# A nanobody against a putative Se/S carrier protein-like domain

The starting design is a 126-residue nanobody that sits with all three CDR loops against a putative Se/S carrier protein-like domain-containing protein from Bacillota. All structures and effects described here are model predictions, untested by experiment.

Target sequence: MEEYGLTTFKSTQFALQGESILKEEKIIFKTIPTPREVSQSCGLALLFGIDDIEEVKNLIEEKRLNIDGLYKYTKENHRAKAEKIL

Starting nanobody: QVQLQESGGGLVQAGGSLRLSCAASGSIDSIIAMGWYRQAPGKEREFVAGIRVSGRTKYADSVKGRFTISRDNAKNTVYLQMNSLKPEDTAVYYCAVLVRRPNPDNPLRRIENIYWGQGTQVTVSS

Structure prediction before any mutation:
């Protein structure tokens, strides 16, 4: 079972800004197409390690990230779930 | 893979000031935070102050307003300015560096390690 943090965005511009912020904070991430398990308008999401969820939450609260949603993203046996945190 | 060189400790009277320095060398590109812990005799090591690579700082409640952490990125050096020192601040002060690397089995997962300095004695007399 693989567990991750996932942020989604309302626009590509917000996603690109998110990439810059995570790079500055040295949070390890990958930009992916928004998974089908998450319904939203922007096609880009940032995938990062489960251990970094609290650090990312702090960035959201500080208005450094402009997100649509923050999720715990779980993959097991070719299936995926997205549990909304914010 | 990170070496730490501390300096600046010593003996000072209550109300006085000291400045601690800690220079990091070696594999410094993976450093995400630097800071200071302290340990008084018979007590557990406790967090004092930290500064992230982004410049964000955090302080223990007991030192807020008296201690200031700062960083010289060009020298990979962190400083702790300690003002209004009290006898309760007497301890061995340890520089600490938090290193973050990708996990080789899952690159999105992180591996973190803390590297410690040798410690420097700070003694505050009444």
């Amino acid at each position: 079972m693989e567990e991750y943090g996932l942020t989604t965005f309302k626009s590509t511009q917000f996603a690109l800004q998110g990439e810059s912020i995570l790079k500055e904070e040295k949070i390890i991430f990958k930009t992916i197409p928004t998974p089908r398990e998450v319904s939203q308008s922007c096609g880009l999401a940032l995938l990062f390690g489960i251990d970094d969820i609290e650090e990312v939450k702090n960035l959201i609260e500080e208005k450094r990230l402009n997100i649509d949603g923050l999720y715990k993203y779980t993959k097991e046996n070719h299936r995926a779930k997205a549990e909304k945190i914010l | 893979q990170v070496q730490l060189q501390e300096s600046g400790g010593g003996l000072v009277q209550a109300g006085g000031s000291l400045r601690l320095s800690c220079a990091a060398s070696g594999s410094i590109d993976s450093i995400i935070a630097m800071g200071w812990y302290r340990q008084a005799p018979g007590k557990e090591r406790e967090f004092v102050a930290g500064i992230r690579v982004s410049g964000r700082t955090k302080y223990a409640d007991s030192v807020k307003g008296r201690f200031t952490i700062s960083r010289d990125n060009a020298k990979n050096t962190v400083y702790l300015q300690m003002n209004s020192l009290k006898p309760e601040d007497t301890a061995v002060y340890y520089c600490a560096v938090l290193v973050r690397r990708p996990n080789p089995d899952n690159p999105l997962r992180r591996i973190e390690n803390i590297y410690w300095g040798q410690g420097t004695q700070v003694t505050v007399s009444s």

Numbering is sequential along each chain, not an antibody scheme. CDR1 meets target Lys26 through Asp29 and Ile32. In CDR2, Arg52 and Arg56 form salt bridges to helical glutamates on the target, and Ser54 hydrogen-bonds to one of them, Glu25. CDR3 lays Leu108 against the target's strands and adjoining loops, while its Arg100, Arg109 and Arg110 pair with nearby carboxylates. Each variant is built on the baseline, the best design up to that point.

## CDR3 and its CDR1 neighbours

Changing Leu108 to Tyr is expected to reduce affinity. The leucine nestles among target Tyr4, Ile28, Phe29, Lys30 and Leu47 and shares a backbone hydrogen bond with Gly49. Tyrosine reaches Phe48 but gives up Lys30, Leu47 and that bond, and binder Arg52 and Arg100 lose their hydrogen bonds to the target backbone. The larger ring may shift how the whole nanobody sits. Leucine stays.

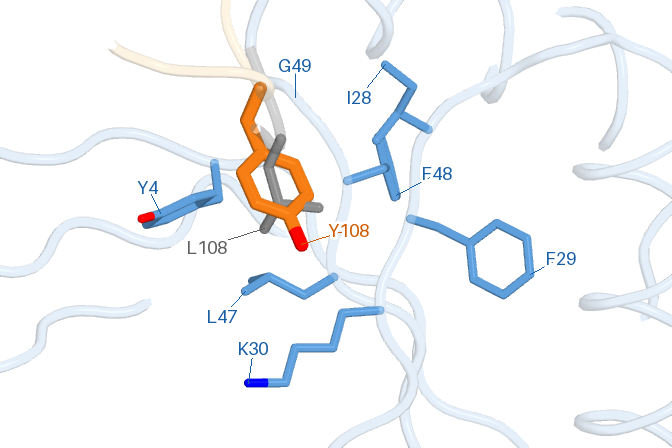
Leu108 to Tyr near target Tyr4, Phe29 and Leu47, with the old side chain gray, the new one orange and target residues blue. The close-ups each come from a single predicted structure, whose polar contacts are dashed; the description keeps to bonds found in a majority of the models.

Together, Ile31 to Tyr, Arg52 to His and Arg100 to Gln are expected to reduce affinity sharply. The model can no longer place the nanobody reliably. Ile31 only grazes target Lys26, but the arginines bridge to target Glu25, Asp52 and Glu55. Histidine and glutamine are shorter and largely or wholly uncharged, a plausible cause, though no single substitution can be blamed.

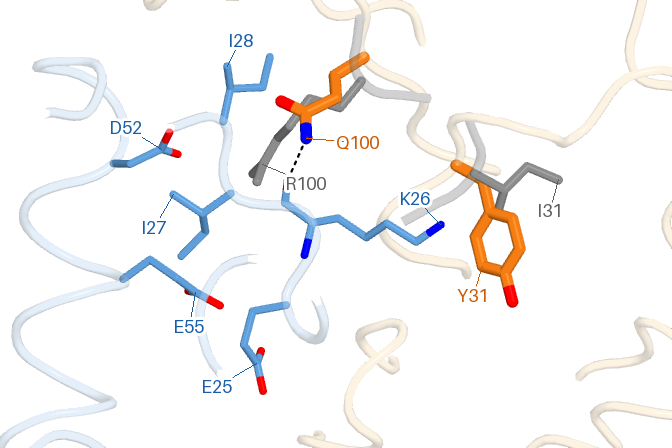
Arg100 to Gln and Ile31 to Tyr, with target Glu25, Lys26, Asp52 and Glu55.

With Ile31 to Leu and Pro107 to Tyr, the expected effect is reduced affinity. Old and new side chains alike only brush the target, at Lys26 and Ile28 respectively. Binder Arg56 gains contact with target Leu59, while Arg100 loses its hydrogen bond to the Lys26 backbone. These small shifts leave the cause unclear, and the baseline stands.

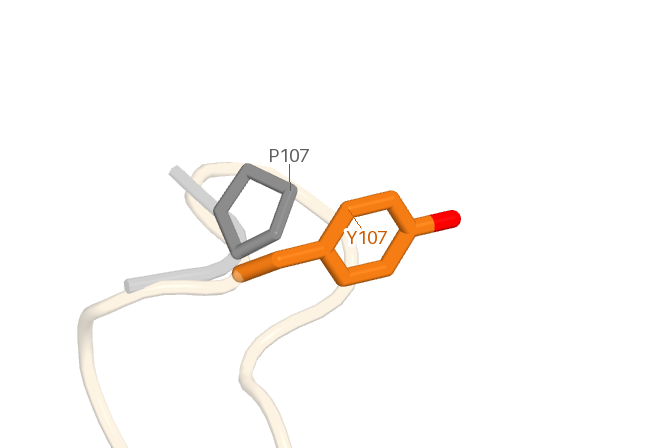
Pro107 to Tyr, with no target residue near enough to draw.

Arg110 to Trp on its own is expected to reduce affinity greatly. The arginine lies along target Asp51 and Asp52, hydrogen-bonding to the backbone of the first and forming a salt bridge with the second. With tryptophan, no dependable binding arrangement emerges. Its bulky, mostly nonpolar ring system may be a poor partner for these aspartates, so it is dropped.

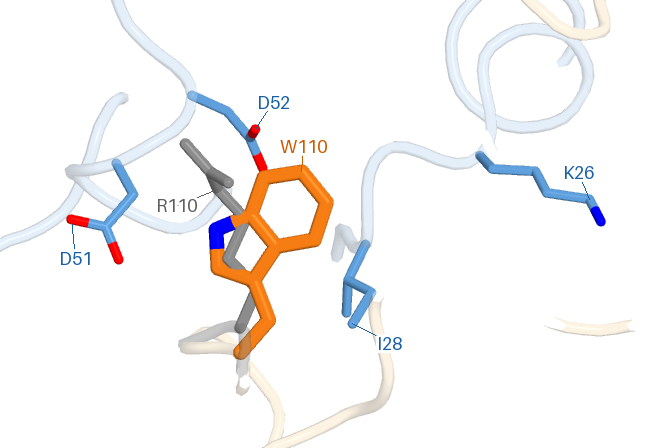
Arg110 to Trp beside target Ile28, Asp51 and Asp52.

## The CDR3 segment around Leu108

Replacing Asn106 with Leu is expected to enhance affinity, and this variant becomes the baseline. The asparagine skims target Tyr4, whereas the leucine makes no lasting contact. Nearby, binder Leu108 trades target Ile28 for Phe48. Any benefit is therefore probably indirect, perhaps through the shape of the loop.

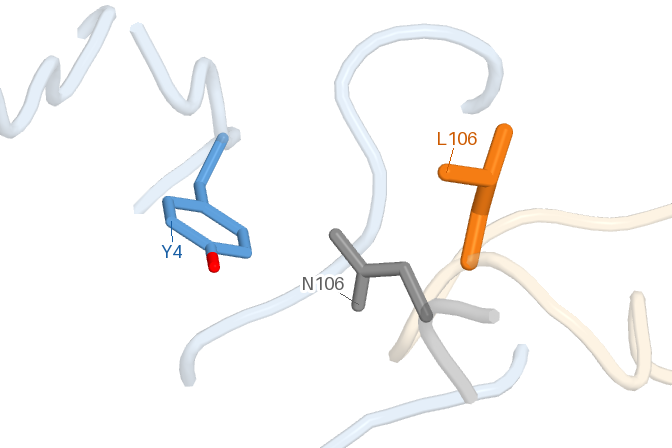
Asn106 to Leu near target Tyr4.

A steep drop in affinity is expected from combining Ile31 to Thr, Arg100 to Ile, Arg101 to Ile and Leu108 to Ala. The complex becomes too uncertain to read. Positions 31 and 101 are peripheral, but isoleucine cannot reproduce Arg100's salt bridge to target Glu55, and alanine removes most of the side chain lying against target Tyr4, Phe29 and Leu47. Either loss could contribute.

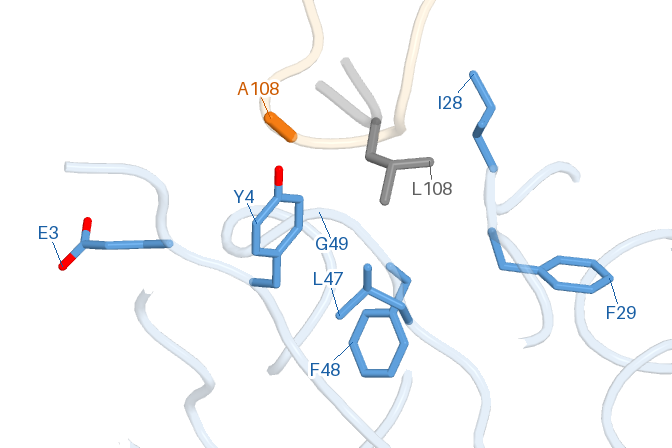
Leu108 to Ala among target Tyr4, Phe29, Leu47 and Phe48.

The more conservative Leu108 to Val is expected to reduce affinity. Valine keeps the backbone bond to target Gly49 and still meets Tyr4, Lys30 and Phe48, but falls short of Phe29 and Leu47. Binder Ser54 and Arg109 also slip off target Glu24 and Ile50. Taken with the tyrosine result, this suggests that the site selects for leucine's shape as well as for hydrophobicity.

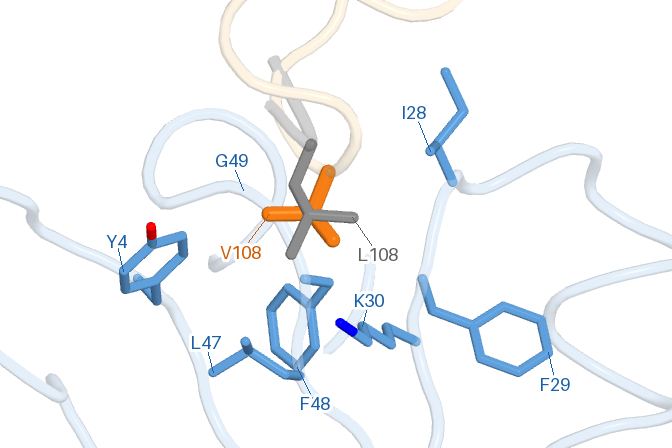
Leu108 to Val, with target Tyr4, Phe29, Lys30, Leu47 and Phe48.

Ile31 to Met, Arg52 to Tyr and Leu108 to Phe are jointly expected to reduce affinity by a wide margin. No trustworthy placement is found. Ile31 has little contact to lose, but neutral tyrosine cannot replace Arg52's salt bridges to target Glu25 and Glu55, and phenylalanine may fit the leucine site awkwardly. Their effects cannot be separated, and none is kept.

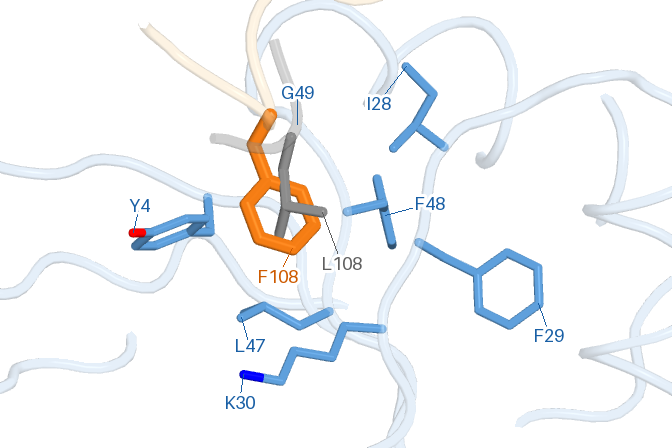
Leu108 to Phe facing target Tyr4, Ile28, Phe29 and Leu47.

The combination of Asn103 to Ser, Pro107 to Phe and Arg110 to Tyr is expected to enhance affinity, and all three carry forward. Position 103 stays clear of the target. Phe107 rests against target Tyr4 and Lys30, where proline only grazed Tyr4. Tyr110 gives up the salt bridge but lies against target Ile28 and Asp52, hydrogen-bonding to the former's backbone and to the latter. Its smaller ring and hydroxyl may suit this mixed surface better than tryptophan does, though the credit belongs to the set.

Elsewhere, binder Leu108 regains target Ile28 but loses its Gly49 bond. Arg100 lets go of target Lys26 and Glu55, and Arg56 picks up a salt bridge to Glu55.

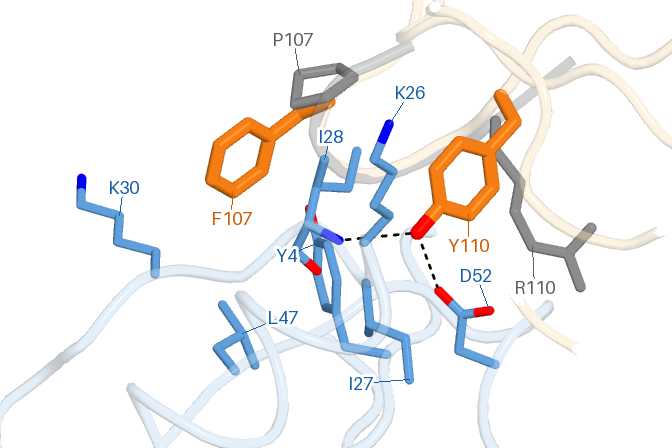
Arg110 to Tyr and Pro107 to Phe, with target Tyr4, Ile28, Lys30 and Asp52.

## CDR2 and the charged contacts

Affinity is expected to be much reduced by Arg52 to Lys, Val53 to Ala, Arg56 to Thr and Arg100 to Thr. The model settles on no reliable complex. The threonines remove charges that pair with target Glu25, Asp52, Glu55 and Glu62, and alanine shortens the side chain touching target Lys26. Lysine keeps its charge but lacks arginine's broad hydrogen-bonding group. Weaker charge complementarity is a likely explanation.

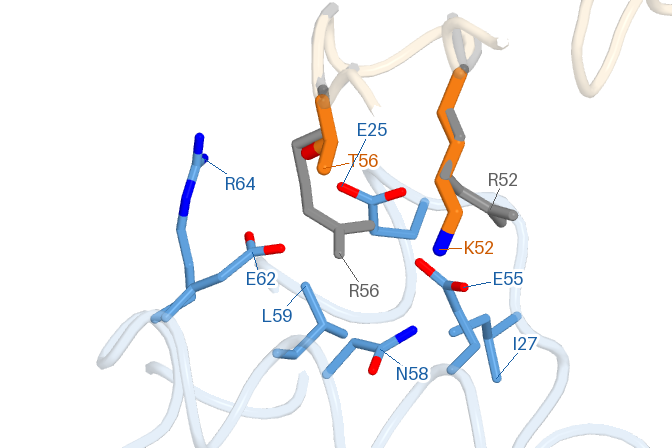
Arg56 to Thr and Arg52 to Lys near target Glu25, Glu55 and Glu62, with the variant overlaid on the baseline's pose.

Ser54 to Pro alone is expected to reduce affinity severely. Serine touches target Glu24 and hydrogen-bonds to Glu25, while proline holds neither. Binder Arg52 also loses its salt bridge to Glu25, and Arg56 no longer lies against that residue. Proline's rigid ring and missing backbone NH may distort the CDR2 turn. Serine remains.

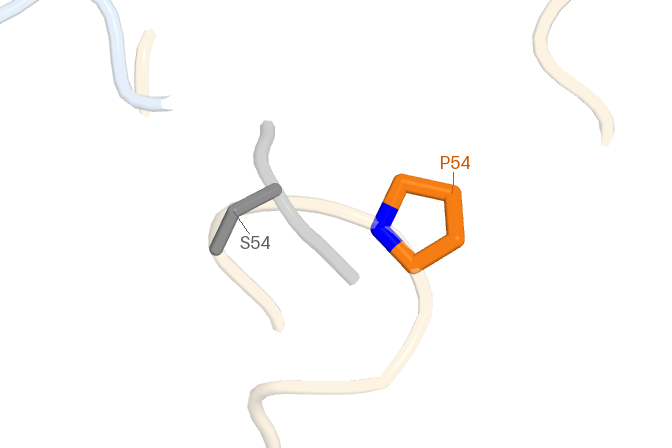
Ser54 to Pro, with the old binder overlaid on the new pose and no target residue close enough to show.

For binder Ile28 to Thr, Ser103 to Leu, Phe107 to Pro and Arg109 to Leu, a large reduction in affinity is expected. The first two positions stay off the target. Proline forfeits the phenylalanine's contacts with target Tyr4 and Lys30. Leu109 only brushes target Ile28, abandoning the arginine's contact with Ile50 and salt bridge to Asp51. These CDR3 losses are the likeliest causes, and the baseline is unchanged.

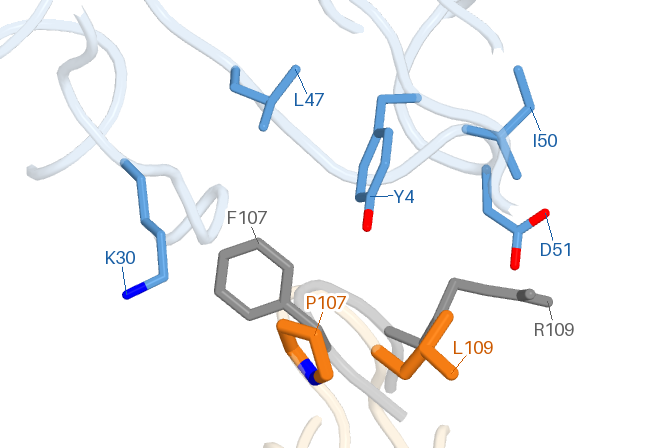
Phe107 to Pro and Arg109 to Leu, with target Tyr4, Lys30, Ile50 and Asp51.

Arg56 to Asp, Arg100 to Leu, Leu108 to Ala and Arg109 to Thr are expected to reduce affinity drastically. The nanobody's position becomes indeterminate. Aspartate brings negative charge to a position that faces target Glu25, Glu55 and Glu62. The partners of target Asp51 and Asp52 disappear, as does most of Leu108's hydrophobic surface. Several of these changes could be responsible.

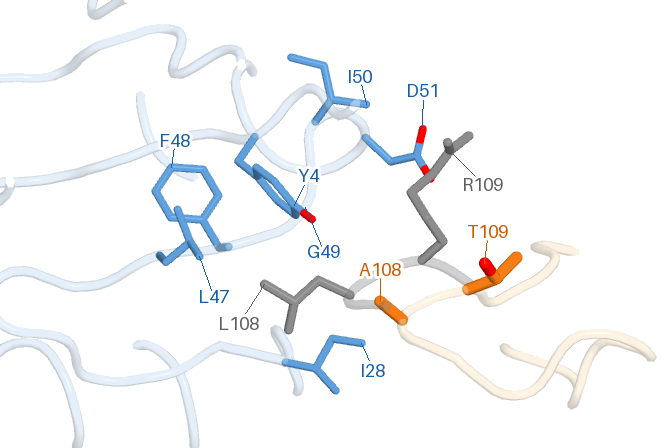
Leu108 to Ala and Arg109 to Thr near target Tyr4, Leu47 and Asp51, with the variant superposed on the baseline's pose.

Pairing Ser54 to Gly with Leu106 to Arg is expected to enhance affinity, giving a new baseline. Glycine loses the hydrogen bond to target Glu25 and only skims Glu25 and Arg64, so that bond appears dispensable. Binder Val53 now meets Glu25, while Arg56 moves from target Glu25 and Leu59 toward Asn58. Arg106, like the leucine, has no stable contact. Glycine may let the turn relax in a way proline cannot, or the added positive charge may suit the acidic target.

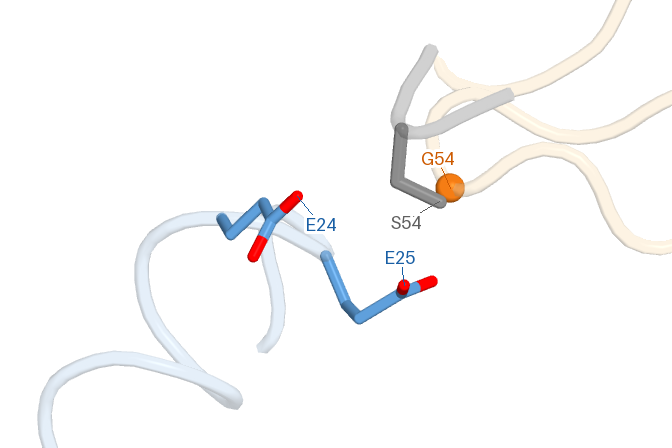
Ser54 to Gly beside target Glu24 and Glu25.

## Position 100 and the interface rim

By itself, Arg100 to Lys is expected to reduce affinity substantially. Arginine forms a salt bridge with target Asp52, which the shorter lysine only just reaches. Keeping the charge does not keep the contact, and this may matter in the present baseline. The variant is set aside.

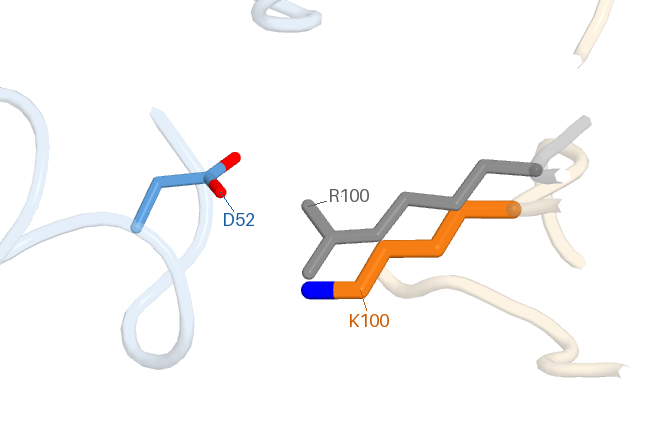
Arg100 to Lys opposite target Asp52.

When Arg100 to Lys comes with binder Ser30 to Asn, Ala33 to Thr and Arg101 to Thr, the set is expected to enhance affinity and is adopted. Lys100 again makes only glancing contact with target Asp52, and the other positions have no persistent contact before or after. The contacts do not explain the reversal. The accompanying substitutions may alter loop conformation so that the salt bridge matters less.

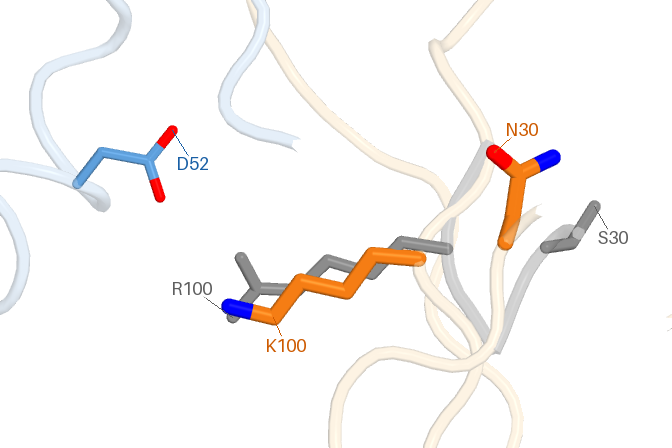
Arg100 to Lys and binder Ser30 to Asn, with target Asp52.

## The whole interface

This last variant is the best overall, with a confidently modelled interface and much higher expected affinity than the start. It carries Asn30, Thr33, Gly54, Lys100, Thr101, Ser103, Arg106, Phe107 and Tyr110.

Final nanobody: QVQLQESGGGLVQAGGSLRLSCAASGSIDNIITMGWYRQAPGKEREFVAGIRVGGRTKYADSVKGRFTISRDNAKNTVYLQMNSLKPEDTAVYYCAVLVKTPSPDRFLRYIENIYWGQGTQVTVSS

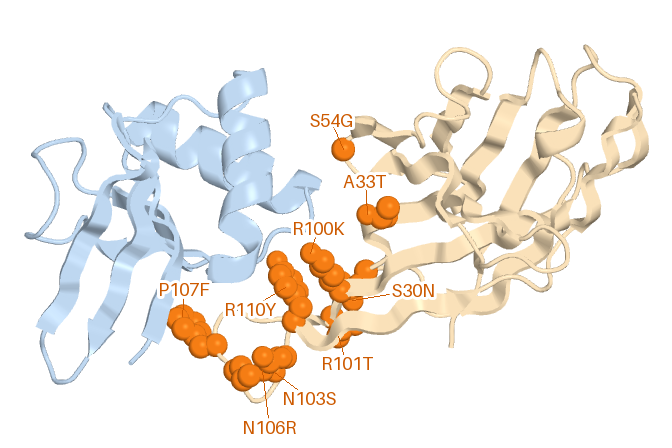
The final complex, with the target pale blue, the binder pale orange and side chains that differ from the start as orange spheres.

The predictions favor a binder that covers the target's nonpolar patch and answers the carboxylates beside it with positive charge. Leucine at binder position 108 suits target Tyr4, Ile28, Phe29, Leu47 and Phe48 better than tyrosine or valine. The favored design flanks it with Phe107 against target Tyr4 and Lys30, and Tyr110, whose ring and hydrogen bonding serve target Ile28 and Asp52.

Binder Arg52 engages target Glu25 and Glu55, Arg56 engages Glu55 and Glu62, and Arg109 engages Asp51. Every variant replacing one of these fares far worse, although always alongside other substitutions. Binder Asp29, Ile32 and Val53 hold target Lys26, and Pro102 meets target Ile28.

The predictions argue against proline at position 54, tryptophan at 110 and stripping several arginines from the acidic face at once. Position 100 depends on context, with lysine favored only in company, so a substitution should be judged together with its neighbours, including those that never touch the target.